Nanobody variants against a Devosiaceae thioesterase family protein

The starting design is a 115-residue nanobody with this sequence: QLQLVESGGGLVQAGGSMRLSCAASRNTILFWTGWHRQAPGKQRELVAKIMVELIEYADSVKGRFTISRDNTKNTVYLQMNSLKVEDTAVYYCAAHFSRSNRQYWGQGTQVTVSS

Its target is a 4-hydroxybenzoyl-CoA thioesterase family active site protein from Devosiaceae: MTVFGGEFGSDGVYRFPVRVYFEDTDFSTNVYHAAYLKFFERARTEFLRALGIHHFELIAGGQAFAIREMTISYDSPAHIDDLLEIATEMTEVGRARMVLRQTLVRDGEIICRAGVVAVLLNEKGRPVRLPARLRGLLDRD

Predicted starting complex, target first:
Amino acid sequence: MTVFGGEFGSDGVYRFPVRVYFEDTDFSTNVYHAAYLKFFERARTEFLRALGIHHFELIAGGQAFAIREMTISYDSPAHIDDLLEIATEMTEVGRARMVLRQTLVRDGEIICRAGVVAVLLNEKGRPVRLPARLRGLLDRD
Amino acid sequence: QLQLVESGGGLVQAGGSMRLSCAASRNTILFWTGWHRQAPGKQRELVAKIMVELIEYADSVKGRFTISRDNTKNTVYLQMNSLKVEDTAVYYCAAHFSRSNRQYWGQGTQVTVSS
Repeated sequence: MTVFGGEFGSDGVYRFPVRVYFEDTDFSTNVYHAAYLKFFERARTEFLRALGIHHFELIAGGQAFAIREMTISYDSPAHIDDLLEIATEMTEVGRARMVLRQTLVRDGEIICRAGVVAVLLNEKGRPVRLPARLRGLLDRD
Repeated sequence: QLQLVESGGGLVQAGGSMRLSCAASRNTILFWTGWHRQAPGKQRELVAKIMVELIEYADSVKGRFTISRDNTKNTVYLQMNSLKVEDTAVYYCAAHFSRSNRQYWGQGTQVTVSS
């Protein structure tokens, strides 16, 4: 039973609900384009937490994720009070990096899509090995 | 490669209990991991599987069998209670990544339920 946030589907894709709030919109009542980045970030955070990876614990160990690259496509507008869902899946995992595909939908309609490359860094800004829990998630190394 | 090793099979009287273990060579949290069984002359059938917190059971074992996971040991367990003669079969641990067709299998362990 999921008490907060999202849940994994039978396809291994994590799905996280997002309600559009007034603060996410601009004067036109459309979601401001930068707000989508925040929605995707929340979903990535909850994806990691559902797998037992907590940002504060990584930081306590001198490590943090940094976004190396993000691509984003704005397919349709979202509006105040919309209930959206972000699908997040890991498509690649390496020694120090992971690649995520994220899709924001409203009732099955694609609203926004993102590709994200994240790298785990130490305090000196150098790549370090991902936690074993992440490195073993996909069927191949 | 992912390797799966079953243990815990054997002979048990009807009404009894037995616990099977499946040790994986690596983390399988995002793999559908679980058990299939094959009785003599029958097709192999799903018994139970688990991925993250998602669990599925065959109708014939609901309420009697419980699947669980210990991620620190990369091991999946099948607790079988109220065993029936028709539960007699070779039980295979199996795993597949949630978005893949590749199925990994263990060697199988015999479970025999005598009346």

All structures and outcomes here are computed, and none has been confirmed by experiment. Numbering is sequential along each chain and follows no antibody scheme.

The nanobody sits mainly across two stretches of the target. Its Trp32 in CDR1, Met51, Val52 and Leu54 in CDR2, and Ser98 in CDR3 cover the target's Phe8 to Gly12. Its Arg26, Asn27, Phe31, Phe97, Arg102 and Tyr104 meet the target's Arg133 to Asp139. Binder Leu30 spans both stretches, and binder Arg99 forms a salt bridge with target Glu89.

1. Should I expect leucine in place of Ile29 to leave predicted binding intact, or change it? Change it, for the better. Isoleucine only grazes the target's Leu137, whereas leucine rests against target Leu51, Arg133 and Leu137. Branching farther from the backbone probably fits this largely nonpolar patch better. Binder Arg26 also settles against target Gly136. This becomes the best design so far.

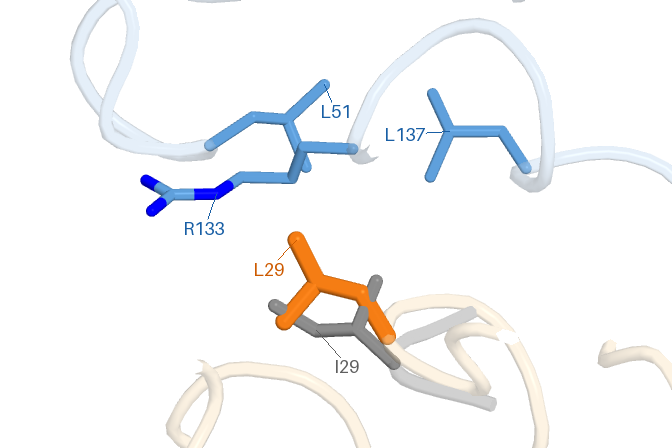
Leucine (orange) in place of Ile29 (gray), with the target's Leu51, Arg133 and Leu137 in blue. Each close-up shows one of several predicted models, with close polar atoms joined by dashes; the description keeps to bonds found in a majority of the models.

2. Do aspartate in place of Asn27 and lysine in place of Glu53 leave predicted binding intact? Yes, and they improve it. Position 27 trades hydrogen bonds to the backbone of target Ala132 and Arg133 for packing and a salt bridge with Arg133. Glu53 only brushes the target, and Lys53 makes no lasting contact. The new charge pair is the likelier cause, though neither substitution is tested alone. Despite some lost packing elsewhere in CDR1, both are carried forward.

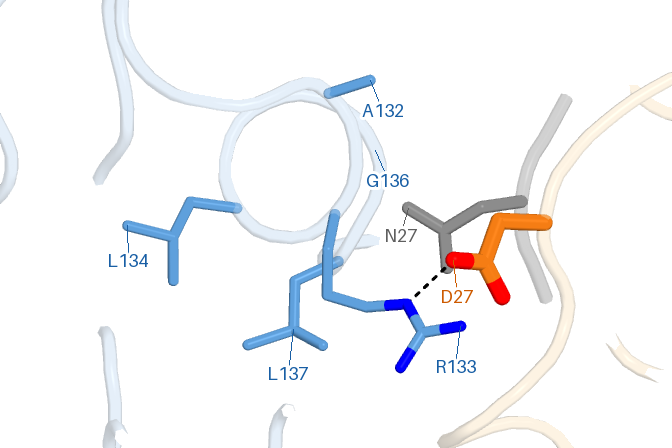
Aspartate in place of Asn27, beside target Ala132, Arg133 and Gly136.

3. Is predicted binding tighter or looser with glycine in place of Ser98? Much looser. Serine touches target Asp11 and hydrogen bonds to its backbone, while the glycine variant cannot be placed reliably. Removing the side chain may leave CDR3 too flexible. Serine stays.

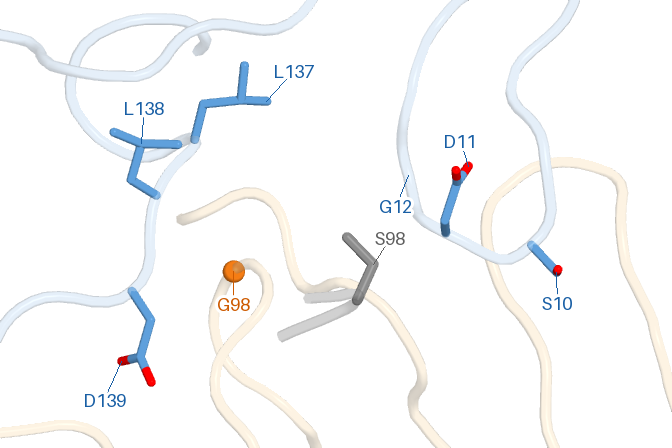
Glycine in place of Ser98, laid onto the earlier design's pose near target Ser10, Asp11 and Gly12.

4. True or false: serine in place of Met51, with lysine in place of Ser98, strengthens predicted binding. False; it gets far weaker. Methionine lies against target Ser10 and Gly12, and Ser98 against target Asp11, but the variant finds no dependable arrangement. This step alone cannot divide the blame, and neither substitution is kept.

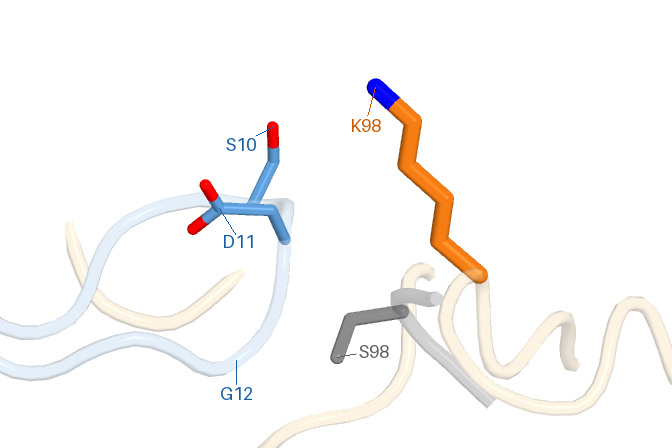
Lysine in place of Ser98, with target Ser10, Asp11 and Gly12.

5. Should I expect tyrosine in place of both Leu29 and Ser98 to change modelled binding? Yes, much for the worse. Tyr29 keeps target Arg133 and adds Leu51. Tyr98 loses the backbone hydrogen bond to target Asp11 but reaches Gly12 and bonds to Glu89, against which binder Arg99 no longer packs. The added contacts do not explain the decline, though the rings may be too bulky. Both are dropped.

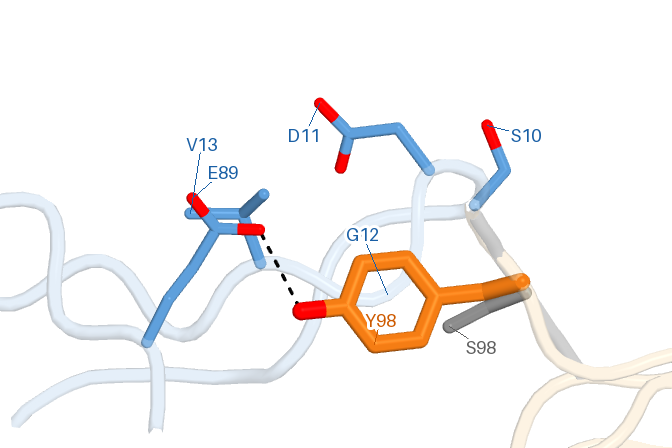
Tyrosine in place of Ser98, near target Asp11, Gly12 and Glu89.

6. Does asparagine in place of both Asp27 and Leu54 leave predicted binding intact? No, it impairs it. At position 27, the salt bridge to target Arg133 gives way to a backbone hydrogen bond. At position 54, packing against target Gly9 and Ser10 gives way to a bond with the Phe8 backbone. Either loss could matter, as could binder Arg26 approaching the like-charged target Arg140. The best design so far stands.

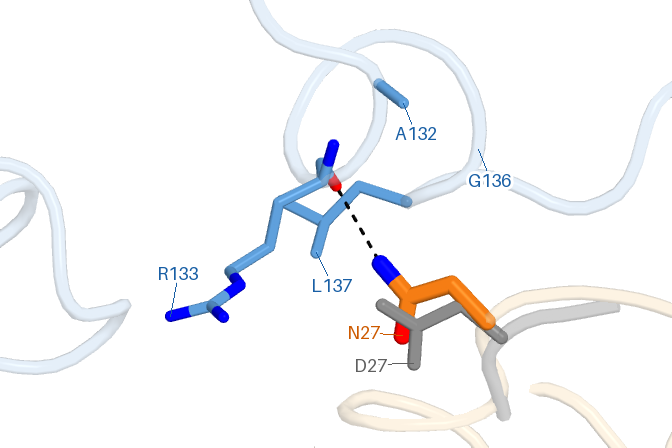
Asparagine in place of Asp27, beside target Ala132 and Arg133.

7. Tighter or looser predicted binding with aspartate in place of Arg102? Far looser. In the best design so far, this arginine pairs with target Asp141, whereas the variant has no trustworthy placement. A negative charge is plausibly repelled by the target's Asp139 and Asp141. Arginine stays.

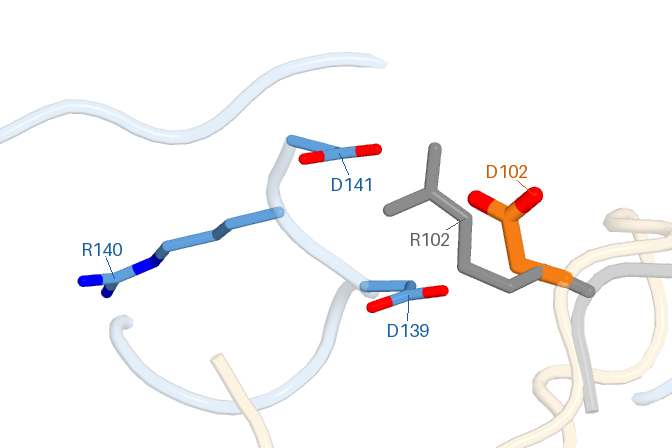
Aspartate in place of Arg102, laid onto the earlier design's pose near target Asp139, Arg140 and Asp141.

8. True or false: serine in place of Arg26, with tyrosine in place of Phe31, strengthens computed binding. False; it weakens greatly. Arginine's hydrogen bonds to the backbone of target Gly136 and Leu138 vanish, and serine holds nothing steadily. Tyr31 keeps the contact with target Asp139 and adds a hydrogen bond, while binder Arg99 loses packing against target Glu89. Losing arginine may be the main cost, but it is not isolated. Neither is kept.

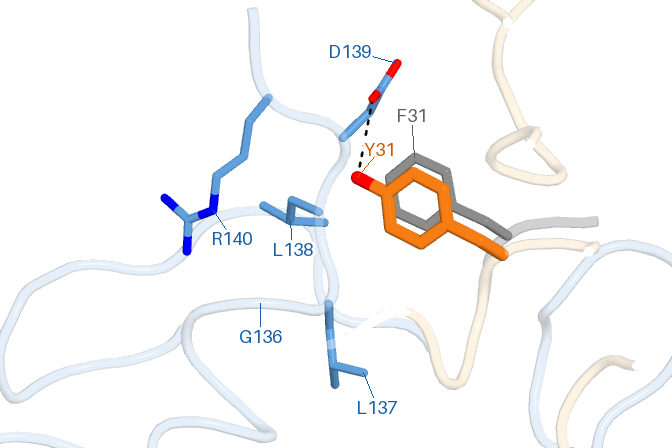
Tyrosine in place of Phe31, beside target Leu138 and Asp139.

9. Should I expect phenylalanine in place of Leu30 and valine in place of Tyr104 to leave predicted binding intact, or change it? Change it, sharply for the worse. Leu30 nestles against target Phe8 and Leu137, and Tyr104 hydrogen bonds to target Asp139. The variant has no reliable bound structure, so crowding at position 30 and lost reach at 104 are only possibilities. Both are discarded.

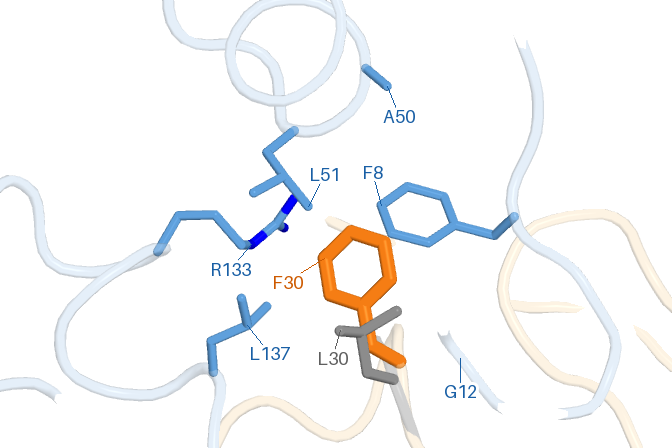
Phenylalanine in place of Leu30, laid onto the earlier design's pose among target Phe8, Leu51 and Leu137.

10. Does lysine in place of Arg102 leave predicted binding intact? Yes, essentially untouched. The salt bridge to target Asp141 goes, and lysine finds no regular partner. The bridge therefore seems dispensable, which supports repulsion as the trouble in step 7. With nothing gained, arginine remains.

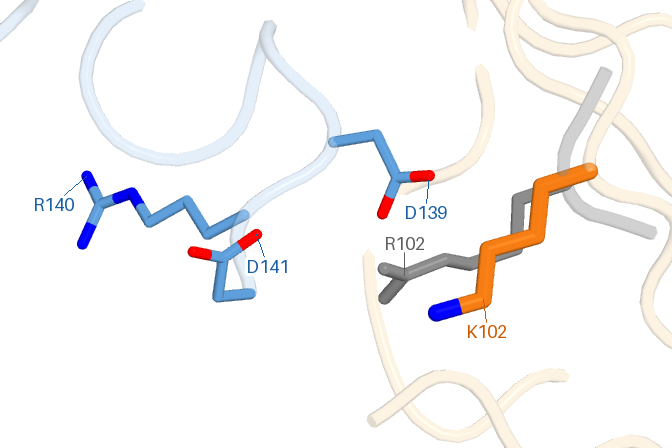
Lysine in place of Arg102, near target Asp139, Arg140 and Asp141.

11. Tighter or looser modelled binding with aspartate in place of Arg99? Much looser. Arginine forms a salt bridge with target Glu89 and a hydrogen bond to the backbone of target Met90. The variant cannot be positioned with confidence, perhaps because acid would now face acid. Arginine is retained.

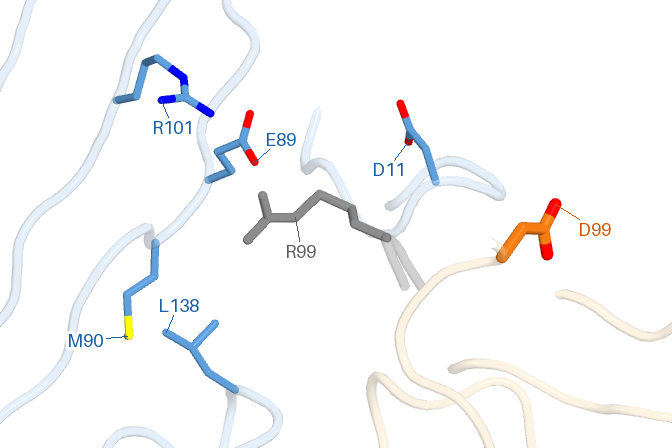
Aspartate in place of Arg99, laid onto the earlier design's pose near target Asp11, Glu89 and Met90.

12. True or false: lysine in place of Ser98, on its own, strengthens predicted binding. False; it is essentially unchanged. Lysine still touches target Asp11, without serine's hydrogen bond. Binder Arg99 shifts its packing from target Glu89 to Thr91, and binder Ser100 gains a bond to target Asp139. This tolerance suggests that step 4 suffers from losing Met51, alone or in combination. Lysine is not adopted.

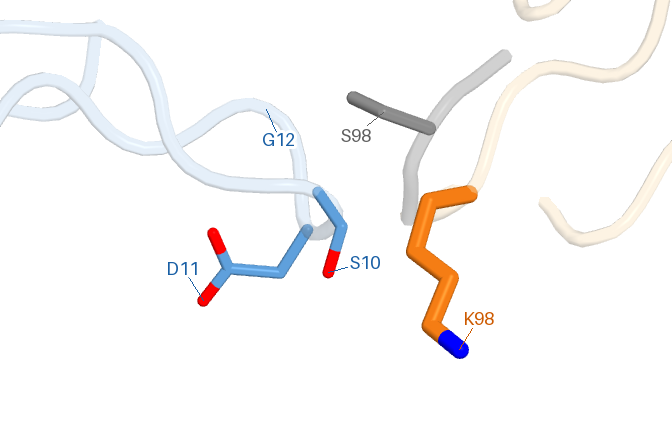
Lysine in place of Ser98, beside target Ser10, Asp11 and Gly12.

13. Should I expect proline in place of Ser98 to leave predicted binding intact, or change it? Change it, for the better. Proline gives up the hydrogen bond but fits against both Asp11 and Gly12 of the target. Binder Phe31 regains target Leu138, and binder Arg99 moves its packing from target Glu89 to Asp11. The ring may steady CDR3, which would fit glycine's opposite effect. This becomes the best design so far.

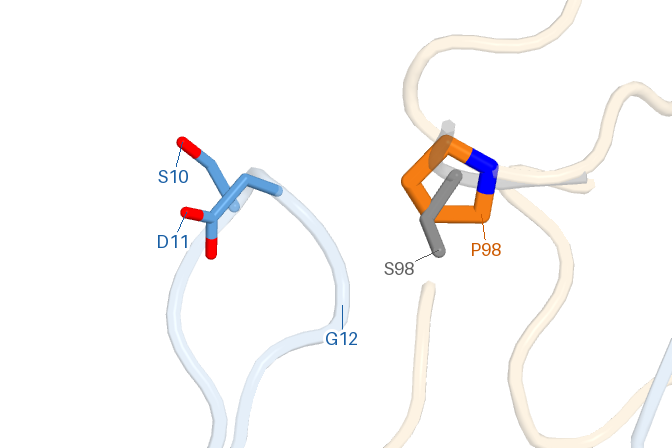
Proline in place of Ser98, with target Ser10, Asp11 and Gly12.

14. Does asparagine in place of Phe97 leave computed binding intact? No, it impairs it severely. Phenylalanine covers target Leu138 and Asp139, while asparagine touches and hydrogen bonds to Asp139 alone. Binder Phe31 also loses Leu138, and binder Pro98 loses target Gly12. New polar contacts to Asp139 from binder Arg26 and Ser100 apparently cannot replace the nonpolar packing. Phenylalanine stays.

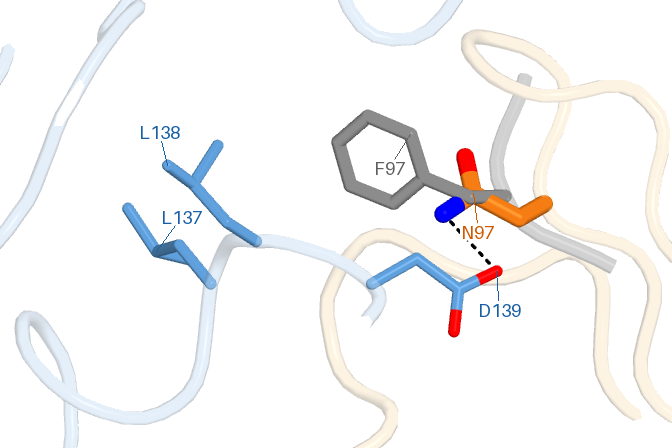
Asparagine in place of Phe97, beside target Leu137, Leu138 and Asp139.

15. Tighter or looser predicted binding with histidine in place of Met51? Far looser. Methionine lies snugly on target Ser10 and Gly12, whereas histidine merely skims Phe8, Gly9 and Gly12. Binder Leu30 gains target Leu51, but binder Phe31 loses target Leu138. A flexible, nonpolar chain probably follows this glycine-rich surface better than a polar ring. Methionine is kept.

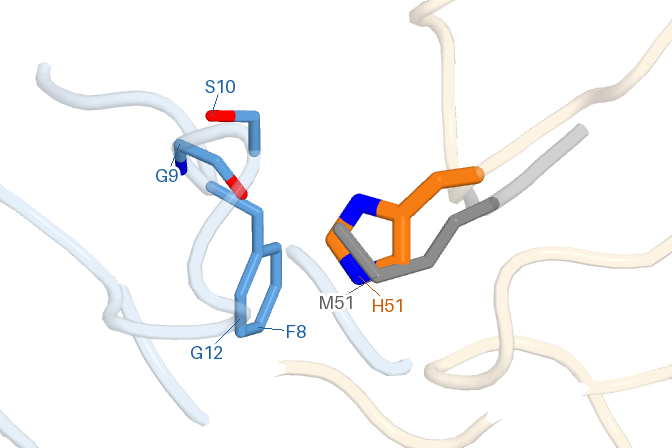
Histidine in place of Met51, near target Phe8, Gly9, Ser10 and Gly12.

The best design overall comes from step 13 and carries Asp27, Leu29, Lys53 and Pro98. Its interface is confidently modelled, and its predicted binding is far better than the starting design's.

Its sequence is: QLQLVESGGGLVQAGGSMRLSCAASRDTLLFWTGWHRQAPGKQRELVAKIMVKLIEYADSVKGRFTISRDNTKNTVYLQMNSLKVEDTAVYYCAAHFPRSNRQYWGQGTQVTVSS

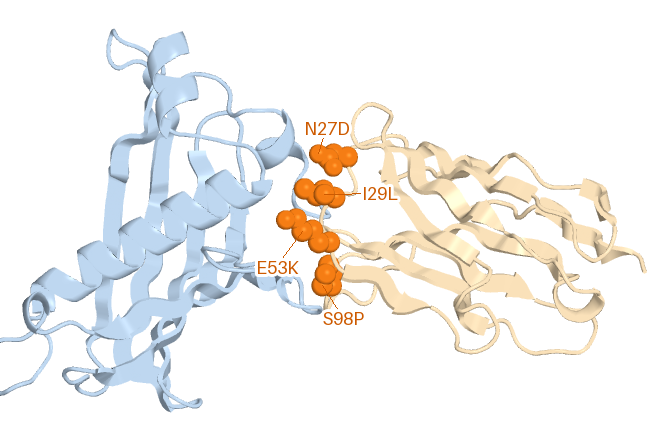
The final complex, with the target pale blue, the binder pale orange and the side chains that differ from the start as orange spheres.

The predictions favor a binder with well-fitted nonpolar side chains: leucine at 29 against target Arg133, methionine at 51 over Ser10 and Gly12, phenylalanine at 97 on Leu138, and proline at 98 against Asp11 and Gly12. They also favor matched charges, with arginine at 99 facing target Glu89 and probably aspartate at 27 facing target Arg133. The binder's Arg26, Leu30, Phe31, Leu54 and Tyr104 look worth keeping, though only paired substitutions support this. The predictions disfavor aspartate at 99 or 102, glycine at 98, and polar replacements at 51 or 97. On this target, extra hydrogen bonds appear to be a poor trade for lost packing.